Replacing interface residues in a nanobody against an antitoxin epsilon/PezA domain-containing protein

Target, an antitoxin epsilon/PezA domain-containing protein from Fusobacteriales (possibly one domain of it): MASLYEINLRREILREKSAEILADYDKYLDENNISYESLNPVRVLEKIISEIYRNIFKPEYETIEKLNEANIKLDLALEVLKKLN
Binder, the starting nanobody: QVQLQESGGGLVQAGDSLRLSCTTSGSRFSSLSLGWFRQAPGEEREFGASITHDGDTDYADSVKGRFTISRDNAKNTVYLQMNSLKAEDTAVYYCAANFTNFPIPASFYRYWGQGTQVTVSS

Here is the predicted structure of the unmutated complex.
């Protein structure tokens, strides 16, 4: 059973990871002159990542299962961003 | 490129209101999410408020209920309405922008205005 200390450490790591991925996505949009209104296949992933960033310290992320799910989503989002580059 | 210009700062008394403006040049305003940060002397730049390109807002706890961010896409302008000002609100206020629908930590923003001074005397 993971301690609250371990859960909160994972939360901080995931928050930083999500922020870094969103910053990289922002750079992609800027450098490619992509407006927000244009069709972009990763818009759903941007919303998912931002929801993780905003909510990672809320009660819904107090379990290892939820933290693992969040990490999988961030890894998938990162893979999509790599393919765009 | 995105260029940001703040205006509306000044000297006011505690309890007063003040409205800051941030205007962008060019055609990209409707794609931007924008935020206001502030920096008191000797301190790190602090998040104040943000508004996404589709109008969702977020506020730091220290300004919630007193400050309101809004945008006018026809004028390429974002506003910060500051009510019930306190001496602690004294700072240089900076406008920042990104293209995601998500505020990020100050260290990740690439586009900043030059800042406008707000001084609140008691």
């Amino acid at each position: 059973m993971a301690s609250l200390y371990e859960i909160n450490l994972r939360r901080e790591i995931l928050r930083e990871k999500s922020a870094e991925i969103l910053a990289d996505y922002d750079k992609y949009l800027d450098e490619n002159n992509i407006s927000y209104e244009s069709l972009n296949p990763v818009r759903v992933l941007e919303k998912i990542i931002s929801e993780i960033y905003r909510n990672i310290f809320k009660p819904e992320y107090e379990t290892i299962e939820k933290l693992n799910e969040a990490n999988i989503k961030l890894d998938l989002a990162l893979e999509v961003l790599k393919k765009l580059n | 490129q995105v260029q940001l210009q703040e205006s509306g700062g000044g000297l006011v008394q505690a309890g007063d209101s003040l409205r800051l403006s941030c205007t962008t040049s060019g055609s990209r305003f409707s794609s931007l999410s924008l935020g206001w940060f502030r920096q008191a002397p000797g301190e790190e730049r602090e998040f104040g408020a943000s508004i996404t390109h589709d109008g969702d807002t977020d506020y730091a706890d220290s300004v919630k209920g007193r400050f309101t961010i809004s945008r006018d896409n026809a004028k390429n302008t974002v506003y910060l309405q500051m009510n019930s000002l306190k001496a602690e609100d004294t700072a240089v206020y900076y406008c920042a922008a990104n293209f995601t629908n998500f505020p990020i930590p100050a260290s990740f923003y690439r586009y900043w205005g030059q800042g406008t001074q707000v001084t609140v005397s008691s």

The site on the target is mostly helical. Leu22, Ala23 and Leu29 offer greasy surface, while Glu20, Asp26, Asp30 and Glu46 bring negative charge, and Lys27, Arg43, Lys47 and Arg54 bring positive charge. A loop from Asn33 to Tyr36 forms one edge. Binder residues are counted straight along the chain, not by an antibody numbering scheme.

The starting nanobody covers this site mainly with its third loop, CDR3. Phe99, Phe102, Ile104, Pro105 and Phe108 pack against the helices, and Arg110 forms salt bridges with Asp26 and Asp30. In CDR1, Arg28 also pairs with Asp30; in CDR2, His53 rests on Tyr36. All structures and all changes in binding described here were computed, not measured in a laboratory. Each variant was compared with the running best, which at first was the starting nanobody.

1. The first variant, R28M/S30N, changed two CDR1 residues. Arg28 formed a salt bridge with the target's Asp30 and packed on Asn33; Ser30 had no steady contact. Predicted affinity was lower, so the starting nanobody remained the running best. Met28 packed on Asn33 and Ser35, and Asn30 only grazed Tyr36. The binder's Asp56 gained a salt bridge with Arg54, but Met28, being uncharged, could not pair with Asp30. That probably contributed, though the two replacements were not separated.

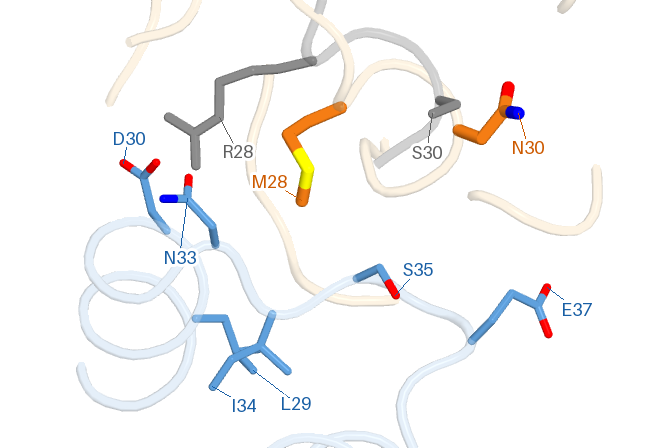
R28M/S30N in CDR1, with the old side chains gray, the new ones orange and target residues including Asp30, Asn33 and Ser35 blue. In every panel, a dashed line is a polar contact in that particular model; the text follows the consensus of the predictions, so the two can differ.

2. R110Y replaced a CDR3 arginine that formed salt bridges with the target's Asp26 and Asp30 and packed on Lys27 and Asp30. The variant was predicted to bind more weakly, and the running best stayed in place. The model gave no trustworthy position for Tyr110, so its contacts cannot be read. A likely reason is charge: tyrosine is large but neutral, and cannot form salt bridges with the two aspartates.

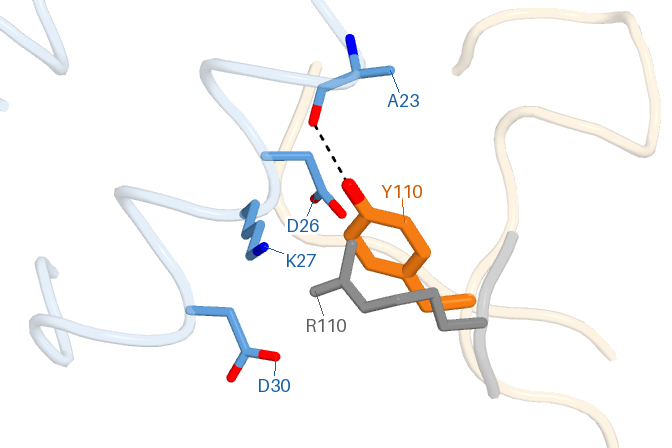
R110Y in CDR3, shown with the target's Ala23, Asp26, Lys27 and Asp30.

3. T100L exchanged a small polar CDR3 residue for a larger greasy one. Thr100 packed on the target's Tyr25 and Asp26, and its backbone hydrogen-bonded to Asp26. The replacement was expected to make a stronger binder, and it was carried forward as the new running best. Leu100 still packed on Tyr25 and Asp26, although the backbone hydrogen bond was no longer seen. The gain may come from leucine's greater greasy surface beside Tyr25.

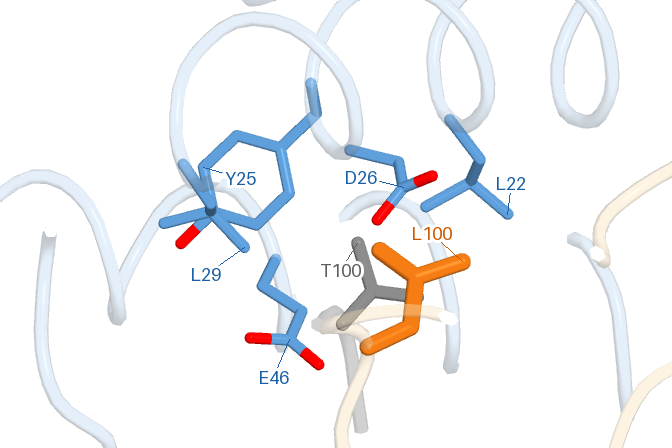
T100L in CDR3, shown with the target's Leu22, Tyr25, Asp26, Leu29 and Glu46.

4. S31R/R110I paired a CDR1 replacement with one in CDR3. Ser31 made only slight contact with the target's Ser35 and Tyr36, while Arg110 held its salt bridges with Asp26 and Asp30. The pair was predicted to destabilize the complex severely, and the running best was kept. Neither new side chain was placed with confidence. Isoleucine has no charge to offer the aspartates, a plausible cause, but this variant alone cannot divide the loss between the two positions.

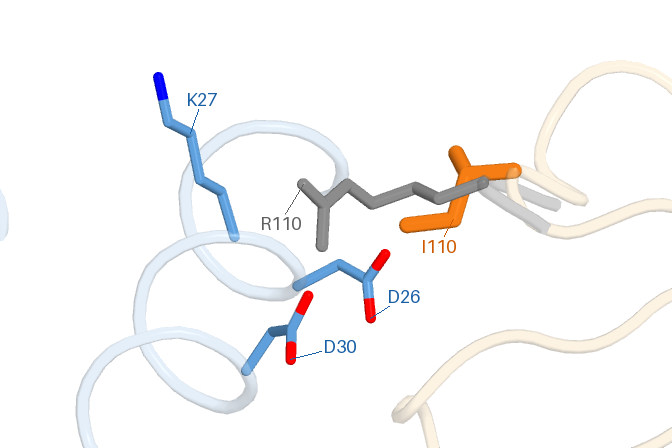
R110I from the S31R/R110I variant, laid onto the earlier design's pose, with the target's Asp26, Lys27 and Asp30.

5. F99V trimmed an aromatic CDR3 residue to a small aliphatic one. Phe99 packed on the target's Leu29 and Asp30, and its backbone hydrogen-bonded to Asp26. A large loss of affinity was predicted, leaving the running best unchanged. No dependable placement emerged for Val99. Valine is greasy too, so the likely shortfall is size: it has much less surface to lay against Leu29.

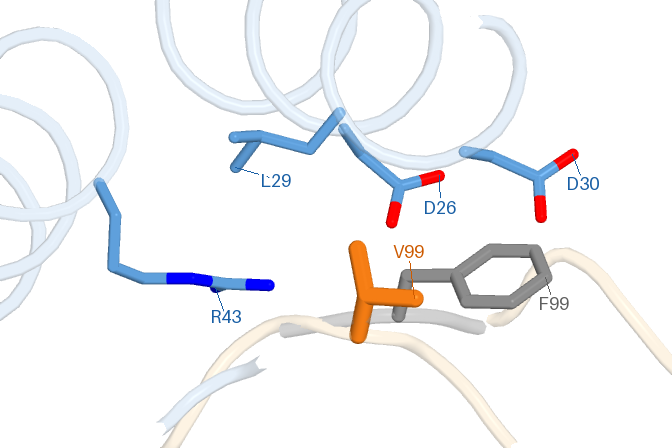
F99V in CDR3, shown with the target's Asp26, Leu29, Asp30 and Arg43.

6. L100F tested a larger, aromatic side chain at the position changed earlier. Leu100 packed on the target's Tyr25 and Asp26. Predicted affinity was essentially unchanged, and Leu100 was retained. Phe100 kept both contacts and added Leu22 and Glu46, while the binder's Arg110 gained a hydrogen bond to the backbone of Asp26. These extra contacts brought no clear predicted benefit, and the model does not show why.

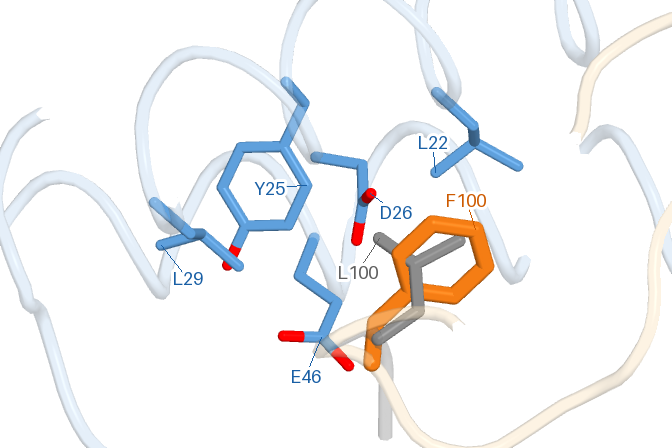
L100F in CDR3, shown with the target's Leu22, Tyr25, Asp26, Leu29 and Glu46.

7. D54E/Y111S joined a CDR2 replacement to one in CDR3. Asp54 hydrogen-bonded to and packed on the target's Tyr36; Tyr111 did the same with Asp30. The variant was predicted to bind about as tightly as the running best, which was not replaced. Glu54 preserved both contacts with Tyr36, whereas Ser111 touched nothing steadily. Arg110 lost its salt bridge with Asp26 and its packing on Asp30, while Phe102 gained packing on Tyr53. The contacts do not explain why the balance came out even.

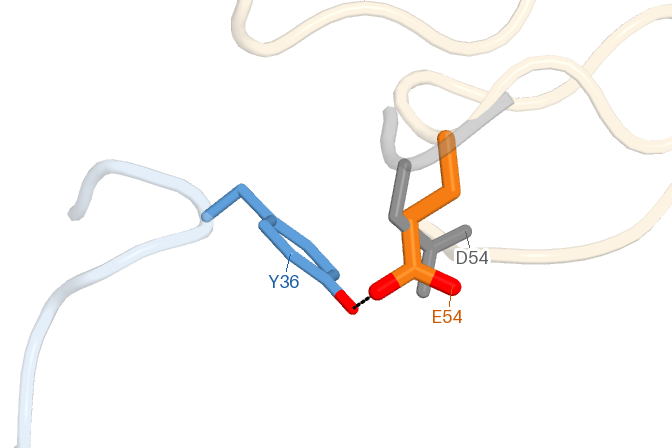
D54E from the D54E/Y111S variant, shown with the target's Tyr36.

8. F99H/N101L altered two nearby CDR3 residues. Phe99 packed on the target's Leu29 and Asp30, with a backbone hydrogen bond to Asp26; Asn101 packed on Tyr36, and its backbone hydrogen-bonded to Glu46. Together the replacements were expected to give a weaker binder, so neither was adopted. His99 kept its backbone bond to Asp26 and added one to Arg43, but no longer packed on Leu29. Leu101 kept its earlier contacts and also packed on Arg43, Glu46 and Lys47. Histidine is more polar than phenylalanine and may suit Leu29 less well, but the share of each replacement is unknown.

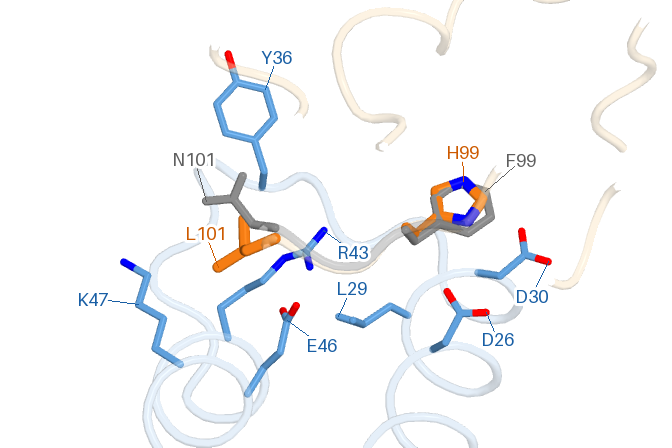
F99H/N101L in CDR3, shown with target residues including Leu29, Asp30, Tyr36, Arg43 and Glu46.

9. P103L replaced a CDR3 proline that had no steady contact with the target. No meaningful change in affinity was predicted, and the running best stood. Leu103 made no steady contact either, which fits the flat result. The only listed difference was at the neighboring Asn101, which stopped packing on Tyr36.

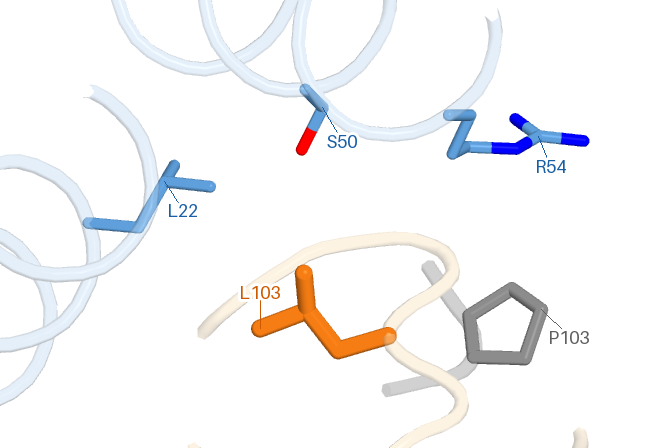
P103L in CDR3, shown with the target's Leu22, Ser50 and Arg54.

10. R110I returned to a replacement seen earlier, this time alone. Arg110 still formed salt bridges with the target's Asp26 and Asp30 and packed on Lys27. The variant was predicted to bind far more weakly, and Arg110 was kept. Again, Ile110 had no reliable placement. This isolates the position: losing the arginine is enough for a large predicted loss, as expected if its positive charge matters between two aspartates. Whatever S31R contributed earlier remains unknown.

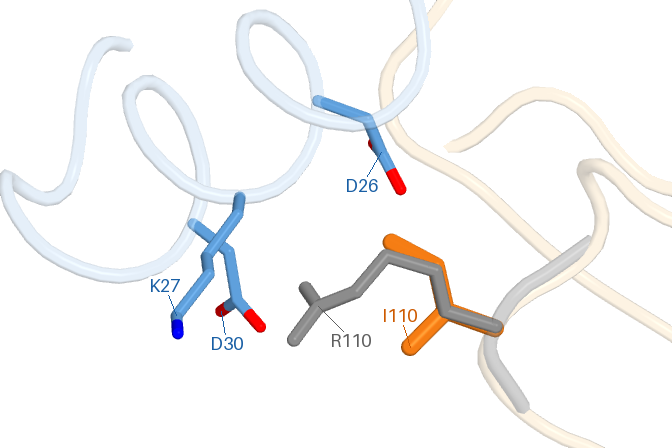
R110I alone, laid onto the earlier design's pose, with the target's Asp26, Lys27 and Asp30.

11. S31D/F99I combined CDR1 and CDR3 replacements. Ser31 lightly touched the target's Ser35 and Tyr36; Phe99 packed on Leu29 and Asp30 and made its backbone hydrogen bond to Asp26. The pair was predicted to destabilize the complex by a wide margin, and the running best held. Neither Asp31 nor Ile99 was confidently positioned. Isoleucine is greasy but lacks an aromatic ring, which may matter beside Leu29. The effect of Asp31 cannot be separated.

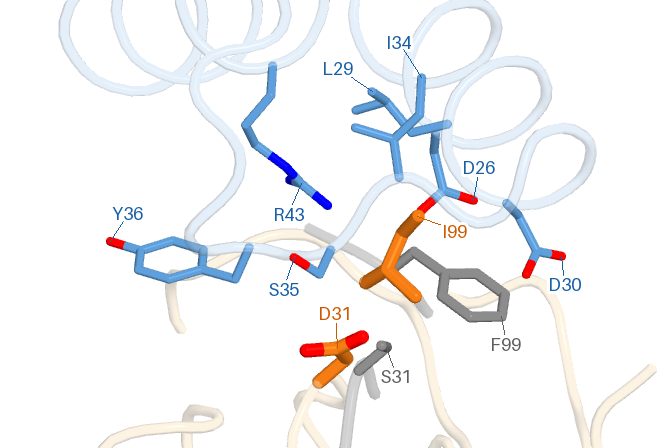
S31D/F99I, shown with target residues including Asp26, Leu29, Asp30, Ser35 and Tyr36.

12. F99N/L100I changed adjacent CDR3 residues. Phe99 packed on the target's Leu29 and Asp30 and hydrogen-bonded through its backbone to Asp26, while Leu100 packed on Tyr25 and Asp26. Predicted affinity was much lower, so both original residues stayed. Asn99 retained those contacts and added a side-chain hydrogen bond to Asp26. Ile100 packed on Leu22, Asp26 and Glu46, but not Tyr25. Arg110 also lost its salt bridge with Asp30. Asparagine's small polar side chain offers less greasy surface than phenylalanine, a possible cause, though the pair was tested only together.

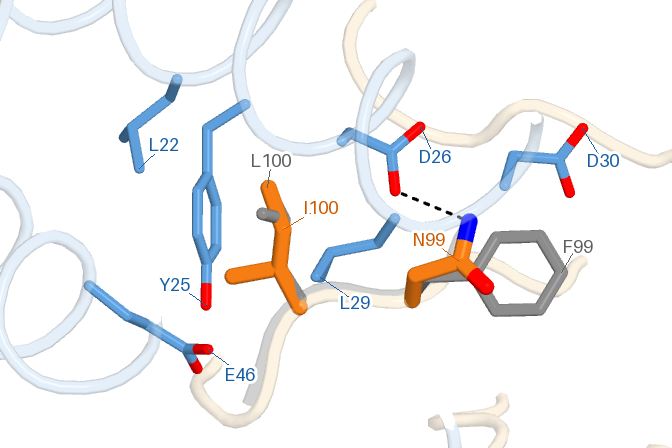
F99N/L100I in CDR3, shown with target residues including Leu22, Tyr25, Asp26, Leu29 and Asp30.

13. R28K kept the positive charge in CDR1 but changed the group carrying it. Arg28 formed a salt bridge with the target's Asp30, hydrogen-bonded to that residue's backbone and packed on Asn33. The variant was predicted to bind more weakly, and Arg28 was retained. Lys28 kept only the salt bridge. Charge alone therefore seems insufficient here; arginine's larger polar head may support the additional contacts.

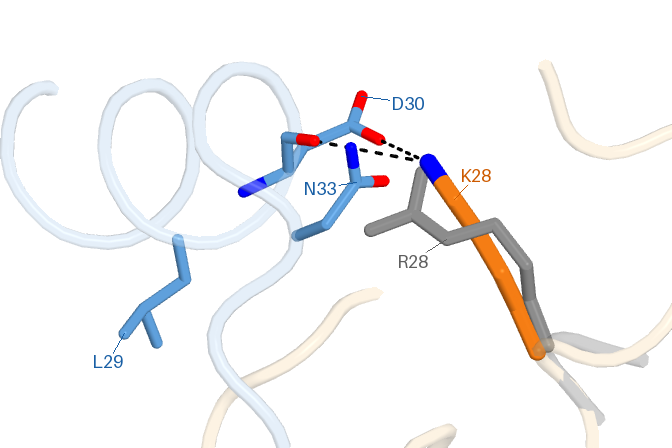
R28K in CDR1, shown with the target's Leu29, Asp30 and Asn33.

14. D54I put a greasy side chain in place of a charged one in CDR2. Asp54 hydrogen-bonded to the target's Tyr36 and packed on it. Predicted affinity held level, and Asp54 remained in the running best. Ile54 still packed on Tyr36 but lost the hydrogen bond, while the binder's Ile104 gained packing on Leu22. Greasy contact with the tyrosine ring may have made up for the missing polar one.

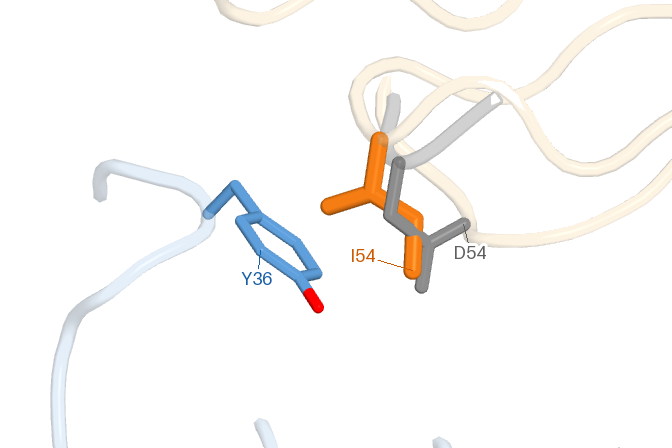
D54I in CDR2, shown with the target's Tyr36.

15. F102Y added a hydroxyl group to an aromatic CDR3 residue. Phe102 packed on the target's Leu22, Glu46, Ser50 and Arg54. The replacement brought a predicted gain in affinity and was carried forward, joining T100L in the new running best. Tyr102 itself packed only on Arg54. Elsewhere, Ile104 packed on Leu22, and Arg110 hydrogen-bonded to the backbone of Asp26. Tyrosine's added polarity may suit this partly charged surface better, but the shorter list of direct contacts does not itself explain the gain.

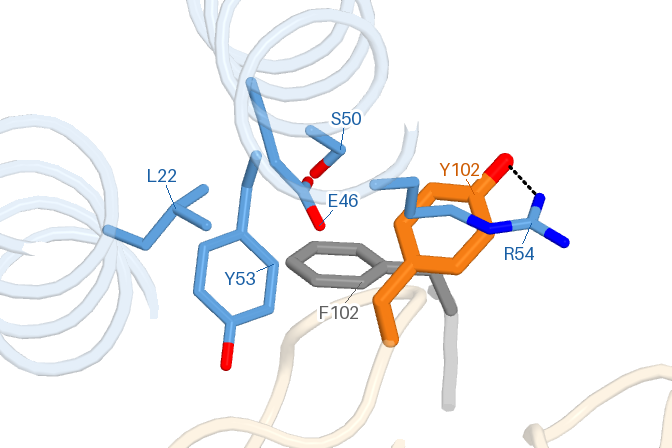
F102Y in CDR3, shown with the target's Leu22, Glu46, Ser50, Tyr53 and Arg54.

16. I104L swapped one greasy CDR3 residue for another of the same size but different branching. Ile104 packed on the target's Leu22. The variant was expected to be a weaker binder, and Ile104 was kept. Leu104 packed on Tyr53 instead, while Pro105 lost contact with Ala19 and Phe108 with Glu20. Since size and greasiness barely changed, the difference in side-chain shape is the likelier reason.

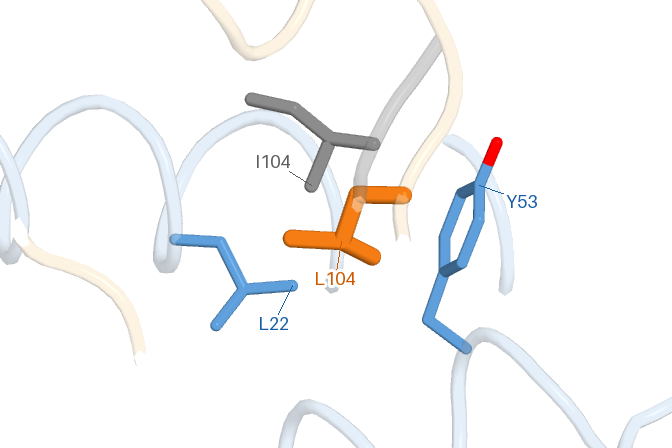
I104L in CDR3, with the old binder laid onto the new pose, and the target's Leu22 and Tyr53.

17. H53P/N98F paired a CDR2 replacement with one in CDR3. His53 packed on the target's Tyr36, while Asn98 only brushed Asp26. The pair was predicted to stabilize the complex, and both replacements entered the running best. Pro53 still packed on Tyr36, where Thr52 and Asp54 now joined it, Asp54 also forming a hydrogen bond. Phe98 still only brushed Asp26. Pro105 lost packing on Ala19, and Arg110 lost its hydrogen bond to the backbone of Asp26. The fuller contact with Tyr36 may account for the gain, but neither replacement can claim it alone.

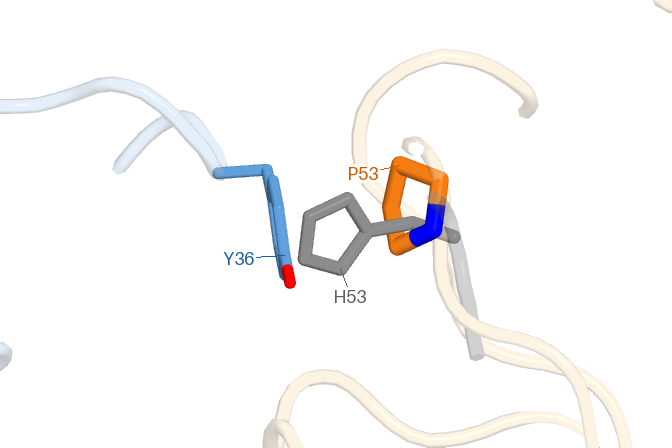
H53P from the H53P/N98F variant, shown with the target's Tyr36.

That last variant is the overall best. It carries H53P, N98F, T100L and F102Y, and its predicted affinity is far higher than that of the starting nanobody.

Final design: QVQLQESGGGLVQAGDSLRLSCTTSGSRFSSLSLGWFRQAPGEEREFGASITPDGDTDYADSVKGRFTISRDNAKNTVYLQMNSLKAEDTAVYYCAAFFLNYPIPASFYRYWGQGTQVTVSS

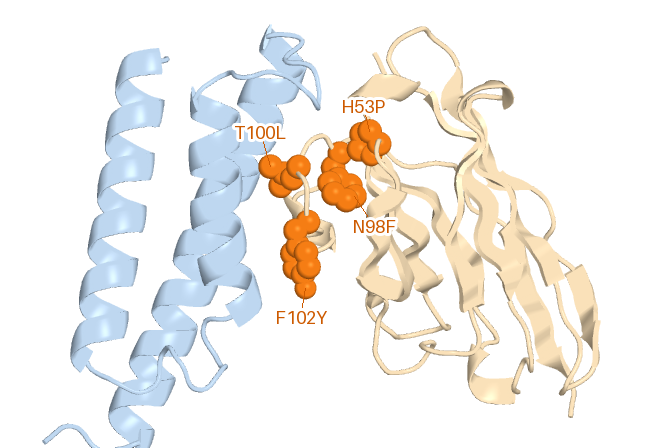
The whole final complex, with the target pale blue, the binder pale orange and the side chains that differ from the start shown as orange spheres.

What this target wants from a binder

The predictions favor arginine at two binder positions. Arg110 faces Asp26 and Asp30, and both neutral replacements tested there were predicted to weaken binding. Arg28 serves Asp30 and the edge of the loop at Asn33; even lysine was predicted to be worse, so positive charge alone does not seem to be enough.

Position 99 favors phenylalanine, set against Leu29 and Asp30. Valine alone was predicted to cost a great deal, and variants with histidine, isoleucine or asparagine also fell, though each carried a second replacement. Position 100 favors a sizeable greasy side chain: leucine was predicted to improve on threonine, and phenylalanine to match leucine. Position 102 favors tyrosine over phenylalanine, and position 104 isoleucine over leucine, beside Leu22.

Around Tyr36, the predictions are more forgiving. Asp54 could become isoleucine without a clear predicted change, and proline at 53 arrived with a gain it shares with Phe98. Position 103, which has no steady contact, also tolerated replacement. The effects of changes at 30, 31, 101 and 111 remain unresolved, because each was tested only alongside another.

In short, the predictions favor keeping both arginines and the aromatic ring at 99, and building greasy contact around Leu22 and Tyr25. They advise against removing positive charge near Asp26 and Asp30, shrinking residue 99, or judging a replacement by its number of contacts alone.